# An antibody Fv against a helix-turn-helix regulator

An arginine on a short, basic stretch of helix was the most distinctive residue of this site: the starting antibody met its charged tip with a glutamate and its backbone with hydrogen bonds. The target was a helix-turn-helix transcriptional regulator from Pseudomonadota, possibly a single domain of it. Every structure and binding verdict here came from computation, not experiment.

Target sequence: MFEQAGTTFTEFVLEQRLLQARKLLGDPRARTRKISDIAHSSGFSDLSYFNRAFRKRFGATPSELREA

Starting Fv: VH: QVQLVQSGAEVKKTGSSVKVSCKASGYNFDELNKHWVRQAPGQALEWMGHFLPVFNHIKYNDKFKGRVTLTVDRSMSTAYMELSSLRSEDTAMYYCKTGNVDLDYWGQGTMVTVSS VL: DIVMTQSPDSLAVSLGERATINCKSSQSLFSSDEKANILTWYQQKPGQPPKLLIYWASTRQSGVPDRFSGSGSGTDFTLTISSLQAEDVAVYYCQNTLRSPYTFGQGTKVEIK

Predicted structure:
């Protein structure tokens, strides 16, 4: 919960979903999972929204993070 | 509030190296992506590279070809940019900045002057 | 590398009049994964670091006055200041933020006529 940021409940849920997606992307065992599967497992139904929200929050798309 | 505080100005000779620090506070350090951007006097901005600490993901602008090294010290909440084999063309203001799309925080800049 | 070219290099505009800055990229900045153009605009005043104005080509950053707007797609983008104010005197940069290296345009200096 963000005390001073004026965060709504919806913003809190988005943050938790993005953190879950980040955790899955960083897991070596998930290296071959499709990004769409990671998004869905994290609670996202719209993949383009997921990719935009992820870049907005973390500075790179999931695909960019996988290009090594 | 996110705050990025950089190390002080440096005067260096050609052929030497410089290491600029960028201490972050007010946010989880691993969640702040660190981009490094420089600007020669009167010139355009130039992206040098980034470090995404959560993923240990580093990318460099190939223009610098191994002269740039980006590192972090998580215990000190500090990012570092080292530029080796300095040339007079490397005289510039060096900025660290957040790389998150809507987090617009910049360090105050570190002037590096390279002379023979 | 994606080359970013701004025009004009400098621009003098009377107070209250419209300023228009163009930015052209050598490759499309449209992301099919994000269904968006990943182009960023900055304002830089003397002695200061740049300040974010617009991201995703047209989304205004929080705290940026609504006289600033971004438009365009693909390879052609525009920053518009609808009614120039004295505090808008600065150099403006576009940046490819689609893929590394995240190259900048050469800058456009805006002055009061």

Numbering runs sequentially along each chain. Antibody residues are labelled heavy-chain or light-chain, and all others belong to the target.

That arginine, Arg55, paired with light-chain Glu34. Its neighbours Lys56 and Arg57 paired with heavy-chain Asp102 and Glu31, while CDR-H2 lay against Arg22, Phe54 and Leu65. Each design was built on the baseline, the best design up to then, and compared with it.

## CDR-H2 and the light-chain loops

The first design put leucine in place of heavy-chain Phe55, methionine in place of heavy-chain His57 and glutamine in place of light-chain Thr97. The predicted verdict was beneficial, and it became the baseline. The leucine kept Leu65 but exchanged Arg22 and Phe54 for Phe58 and Ala60. The methionine moved from Leu65 to Ala60 and Ala68, and the glutamine preserved a backbone hydrogen bond to Arg55. Flexible nonpolar side chains plausibly suited these small alanines, although no mutation could take sole credit.

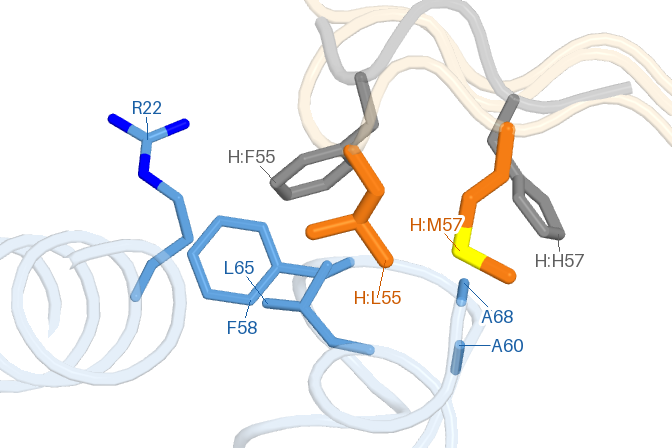
Leucine in place of heavy-chain Phe55 and methionine in place of heavy-chain His57 near Arg22, Phe58, Ala60, Leu65 and Ala68, with old side chains gray (overlaid on the new pose), new ones orange and target residues blue. The close-ups each come from a single predicted structure, whose polar contacts are dashed; the discussion ignores those that don't recur across predictions.

Isoleucine in place of heavy-chain Met57, lysine in place of light-chain Asp33 and tryptophan in place of light-chain Leu98 were together predicted to be unfavorable. The isoleucine lost Ala60. The lysine traded packing and a backbone hydrogen bond at Asn51 for a bond to Ser63, and the tryptophan only grazed Arg55, where leucine had made a backbone hydrogen bond. Any of these losses could have mattered.

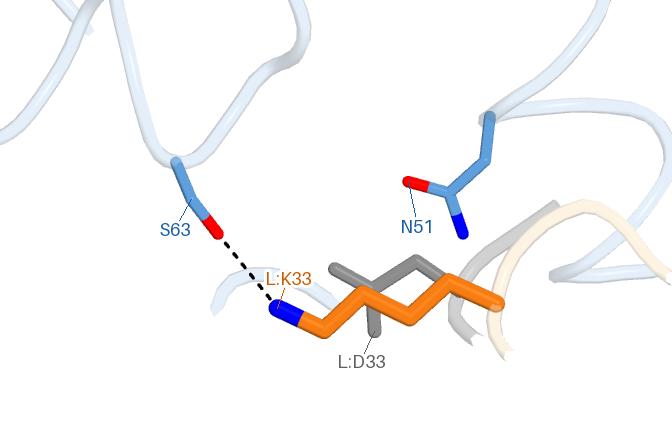
Lysine in place of light-chain Asp33, with Asn51 and Ser63.

Phenylalanine in place of heavy-chain Leu55, a lone reversion, was expected to bind about as well as the baseline, which kept leucine. The ring regained Arg22 and Phe54 while giving up Ala60. Either hydrophobic side chain apparently served, so the earlier gain probably owed more to the other mutations.

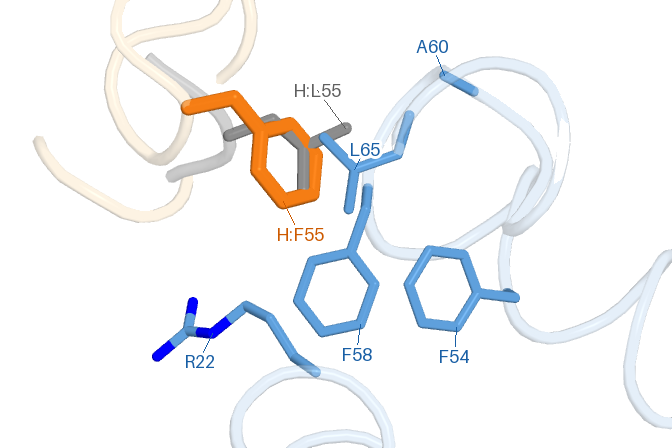
Phenylalanine in place of heavy-chain Leu55, with Arg22, Phe54, Phe58, Ala60 and Leu65.

## The basic helix and its surroundings

Arginine in place of both heavy-chain Asn33 and Asp102, with isoleucine in place of light-chain Asp33, drew a strongly detrimental prediction. No reliable pose emerged. The original residues had bonded to the Phe58 backbone, Lys56 and Asn51, respectively. Removing two acids and adding two positive charges opposite a basic helix probably caused repulsion.

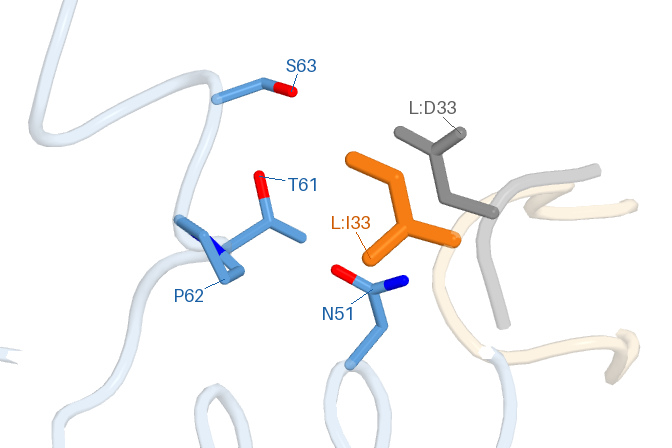
Isoleucine in place of light-chain Asp33, overlaid on the earlier pose, with Asn51, Thr61, Pro62 and Ser63.

Tyrosine in place of heavy-chain Met57, glutamine in place of heavy-chain Tyr105 and asparagine in place of light-chain Lys35 were modelled as highly unfavorable. The tyrosine kept Ala68 but lost Ala60, and the shorter asparagine only brushed Ser48 and Arg52, where lysine had packed against Ser48. Heavy-chain position 105 made no steady contact either way. These modest changes did not fully explain so large a drop.

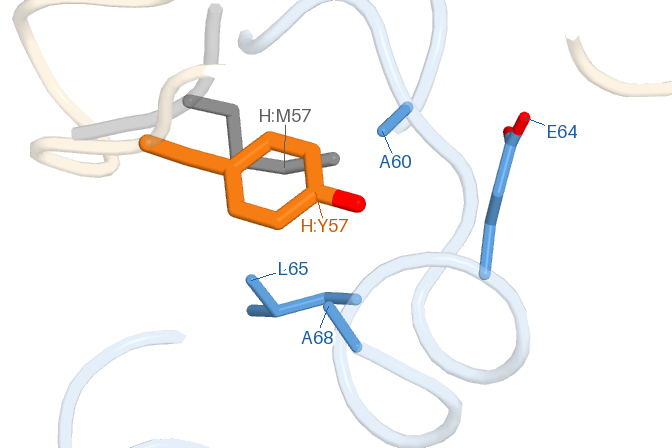
Tyrosine in place of heavy-chain Met57, with Ala60, Glu64, Leu65 and Ala68.

Aspartate in place of both heavy-chain Glu31 and light-chain Glu34, with arginine in place of light-chain Asp33, was expected to fall behind the baseline. Both aspartates kept their salt bridges, to Arg57 and Arg55, but the light-chain one no longer packed against Asn51 or Arg55. The new arginine held on to Asn51 while bringing positive charge close to Arg55. Shorter reach and repulsion were both plausible costs.

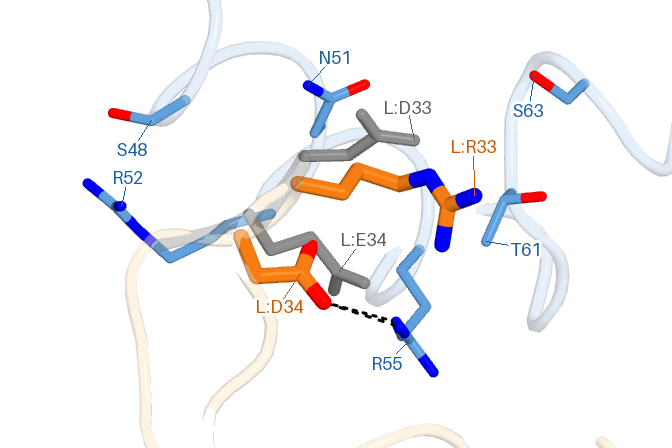
Aspartate in place of light-chain Glu34 and arginine in place of light-chain Asp33, with Asn51, Arg52, Arg55 and Thr61.

## The heavy-chain loops and nearby positions

Valine in place of heavy-chain Leu103 was predicted to be beneficial and joined the baseline. Neither side chain steadily touched the target. Heavy-chain Asn100 gained a hydrogen bond to the Arg57 backbone, while heavy-chain Asn33 lost its bond to Phe58. That exchange did not clearly explain the gain, which may have come from a subtle shift in CDR-H3.

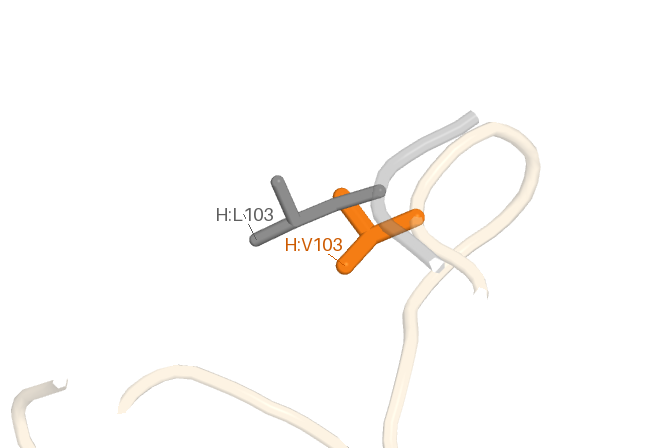
Valine in place of heavy-chain Leu103, with no target residue close enough to draw.

Isoleucine in place of heavy-chain Leu52 and glutamine in place of heavy-chain Val54 had a favorable computed effect, and both were carried forward. The isoleucine, like leucine, made only glancing contact around Gly59. The glutamine kept valine's packing against Phe58 and added a hydrogen bond to Arg22, while heavy-chain Leu55 gained Ala68. A long side chain with a polar tip plausibly suited this border between an aromatic ring and an arginine, though it was not tested alone.

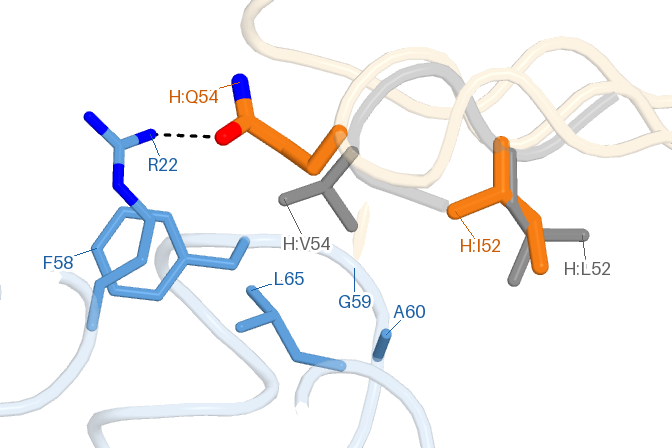
Glutamine in place of heavy-chain Val54 and isoleucine in place of heavy-chain Leu52, with Arg22, Phe58, Gly59 and Ala60.

Leucine in place of heavy-chain Pro53, with tyrosine in place of light-chain Phe30, was expected to trail the baseline. Neither position had a steady target contact before or after. However, heavy-chain Leu55 shifted from Ala60 and Glu64 toward Arg22, and heavy-chain Asn33 stopped packing against Gly59. Proline restricts the backbone, so its loss may have reshaped CDR-H2.

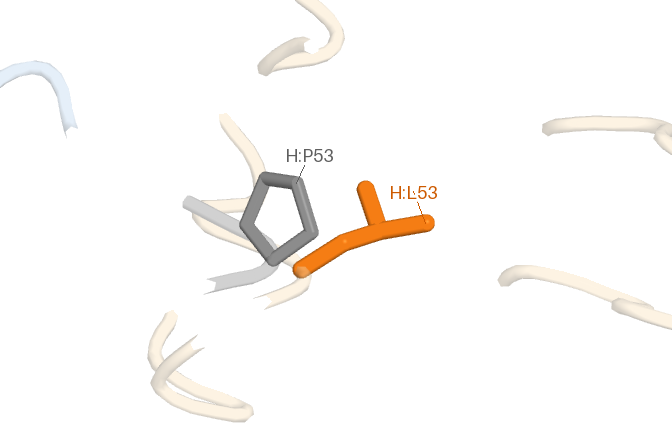
Leucine in place of heavy-chain Pro53, with the old binder overlaid on the new pose and no target residue close enough to draw.

Asparagine in place of heavy-chain Asp30, phenylalanine in place of heavy-chain Leu55 and valine in place of light-chain Gln61 were judged inconsequential in the prediction, and were not kept. Only the phenylalanine steadily touched the target, exchanging Glu64 and Ala68 for Arg22, Phe54 and Phe58. Heavy-chain Lys59 lost a salt bridge to Glu64, while light-chain Asp33 gained a bond to Ser63. The trades apparently balanced.

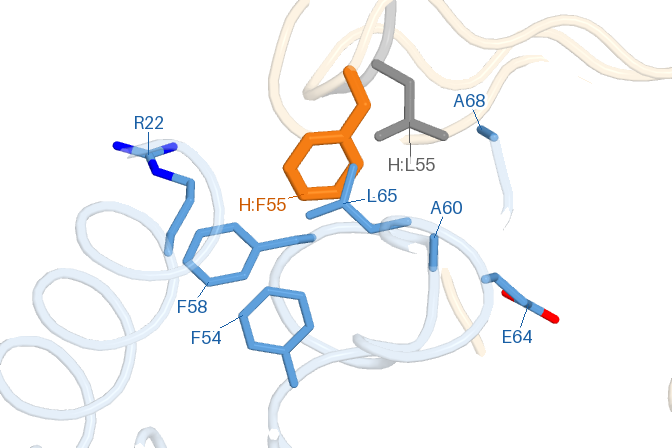
Phenylalanine in place of heavy-chain Leu55, with Arg22, Phe54, Phe58, Ala60, Glu64, Leu65 and Ala68.

Aspartate in place of heavy-chain Asn28, again with valine in place of light-chain Gln61, had essentially no predicted effect, and the baseline stood. Neither position engaged the target, so the added acid had no steady partner.

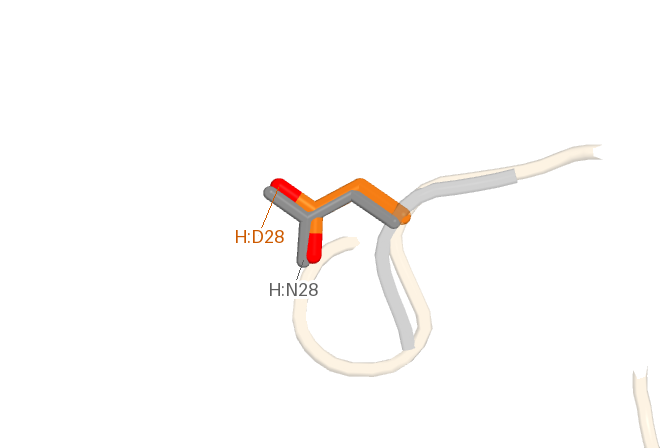
Aspartate in place of heavy-chain Asn28, with no target residue close enough to draw.

Leucine in place of heavy-chain Ile52, proline in place of heavy-chain Gln54 and phenylalanine in place of heavy-chain Leu55 were expected to land far behind the baseline. The leucine packed against Gly59, and the ring reached Arg22, Phe58 and Leu65. The proline lost both of glutamine's contacts, and the salt bridge from heavy-chain Lys59 to Glu64 disappeared. Since the other two residues had been tolerated before, proline was the likeliest cause.

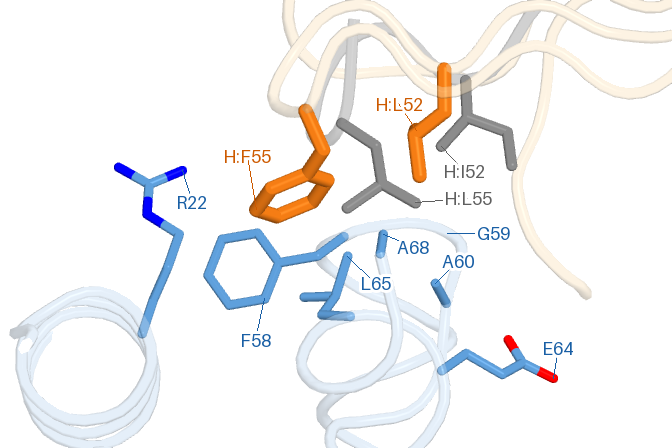
Phenylalanine in place of heavy-chain Leu55 and leucine in place of heavy-chain Ile52, with Arg22, Phe58, Gly59, Ala60 and Leu65.

## CDR-L1 and the neighbouring loops

Glycine in place of light-chain Glu34, with lysine in place of light-chain Ile38, was predicted to be severely detrimental. The complex could not be modelled with confidence. The glutamate had packed against Asn51 and Arg52 besides pairing with Arg55, and glycine had no side chain for either job. The lysine put positive charge where isoleucine had grazed Arg55, which may have compounded the loss.

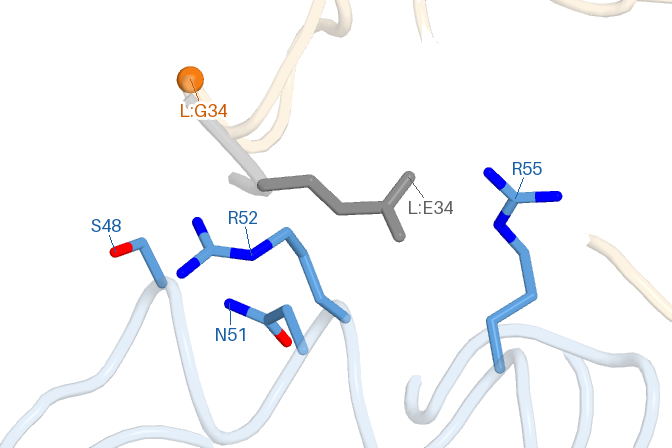
Glycine in place of light-chain Glu34, overlaid on the earlier pose, with Ser48, Asn51, Arg52 and Arg55.

Lysine in place of heavy-chain Ile52, serine in place of light-chain Asp33 and tyrosine in place of light-chain Glu34 were computed to be very unfavorable. Again there was no trustworthy pose. Both acids facing Asn51, Arg52 and Arg55 were gone, and a positive charge replaced a nonpolar side chain near Phe58. Lost charge complementarity was a reasonable inference.

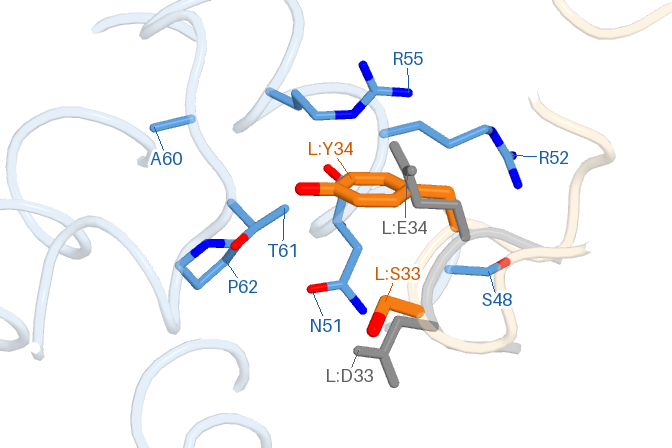
Tyrosine in place of light-chain Glu34 and serine in place of light-chain Asp33, overlaid on the earlier pose, with Asn51, Arg52 and Arg55.

Leucine in place of heavy-chain Pro53, now with alanine in place of light-chain Ser100, was expected to come out behind the baseline. Neither position steadily touched the target, so contacts offered no explanation. Both designs lacking this proline had declined, consistent with a role in loop shape.

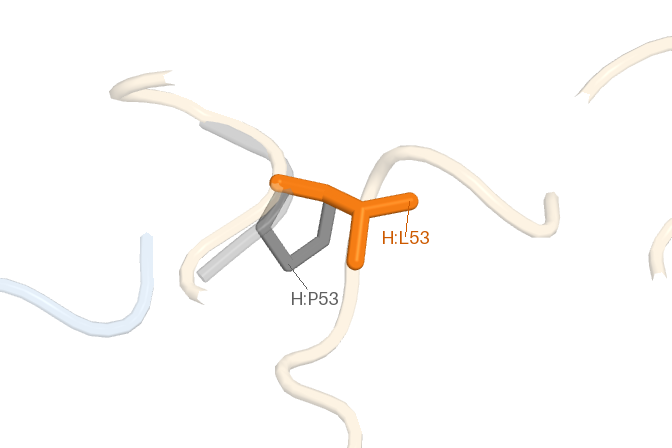
Leucine in place of heavy-chain Pro53, with no target residue close enough to draw.

## The whole interface

The best design carried heavy-chain Ile52, Gln54, Leu55, Met57 and Val103, plus light-chain Gln97. It was predicted to bind far better than the starting Fv, with a confidently modelled interface.

Final Fv: VH: QVQLVQSGAEVKKTGSSVKVSCKASGYNFDELNKHWVRQAPGQALEWMGHFIPQLNMIKYNDKFKGRVTLTVDRSMSTAYMELSSLRSEDTAMYYCKTGNVDVDYWGQGTMVTVSS VL: DIVMTQSPDSLAVSLGERATINCKSSQSLFSSDEKANILTWYQQKPGQPPKLLIYWASTRQSGVPDRFSGSGSGTDFTLTISSLQAEDVAVYYCQNQLRSPYTFGQGTKVEIK

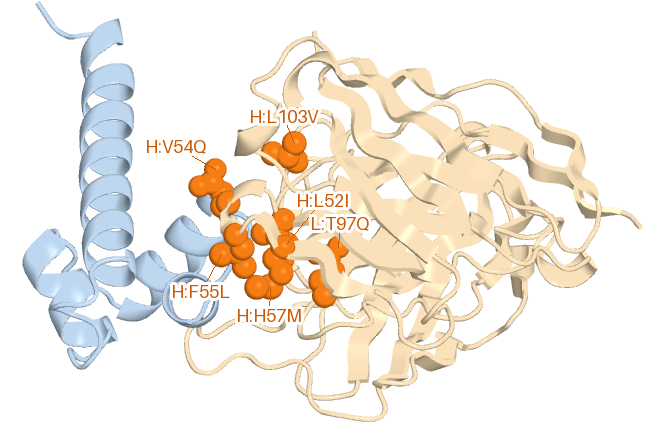
The final complex, with the target pale blue, the binder pale orange and side chains that differ from the start as orange spheres.

The predictions favored acids opposite the basic helix: light-chain Glu34 at Arg55, heavy-chain Asp102 at Lys56 and heavy-chain Glu31 at Arg57, with light-chain Asp33 beside Asn51. Light-chain Lys35 and Trp56 and heavy-chain Asn33, Asn100 and Val101 supplied the surrounding packing and hydrogen bonds, and heavy-chain Lys59 paired with Glu64.

On the nonpolar patch of Phe58, Ala60, Leu65 and Ala68, they favored leucine or phenylalanine at heavy-chain position 55 and methionine at heavy-chain position 57, with heavy-chain Gln54 reaching Arg22. Behind the interface, they favored heavy-chain Val103 and Pro53.

The changes to avoid, inferred from designs with several mutations, were new positive charge facing the basic helix, shortening or removing light-chain Glu34, and proline at heavy-chain position 54.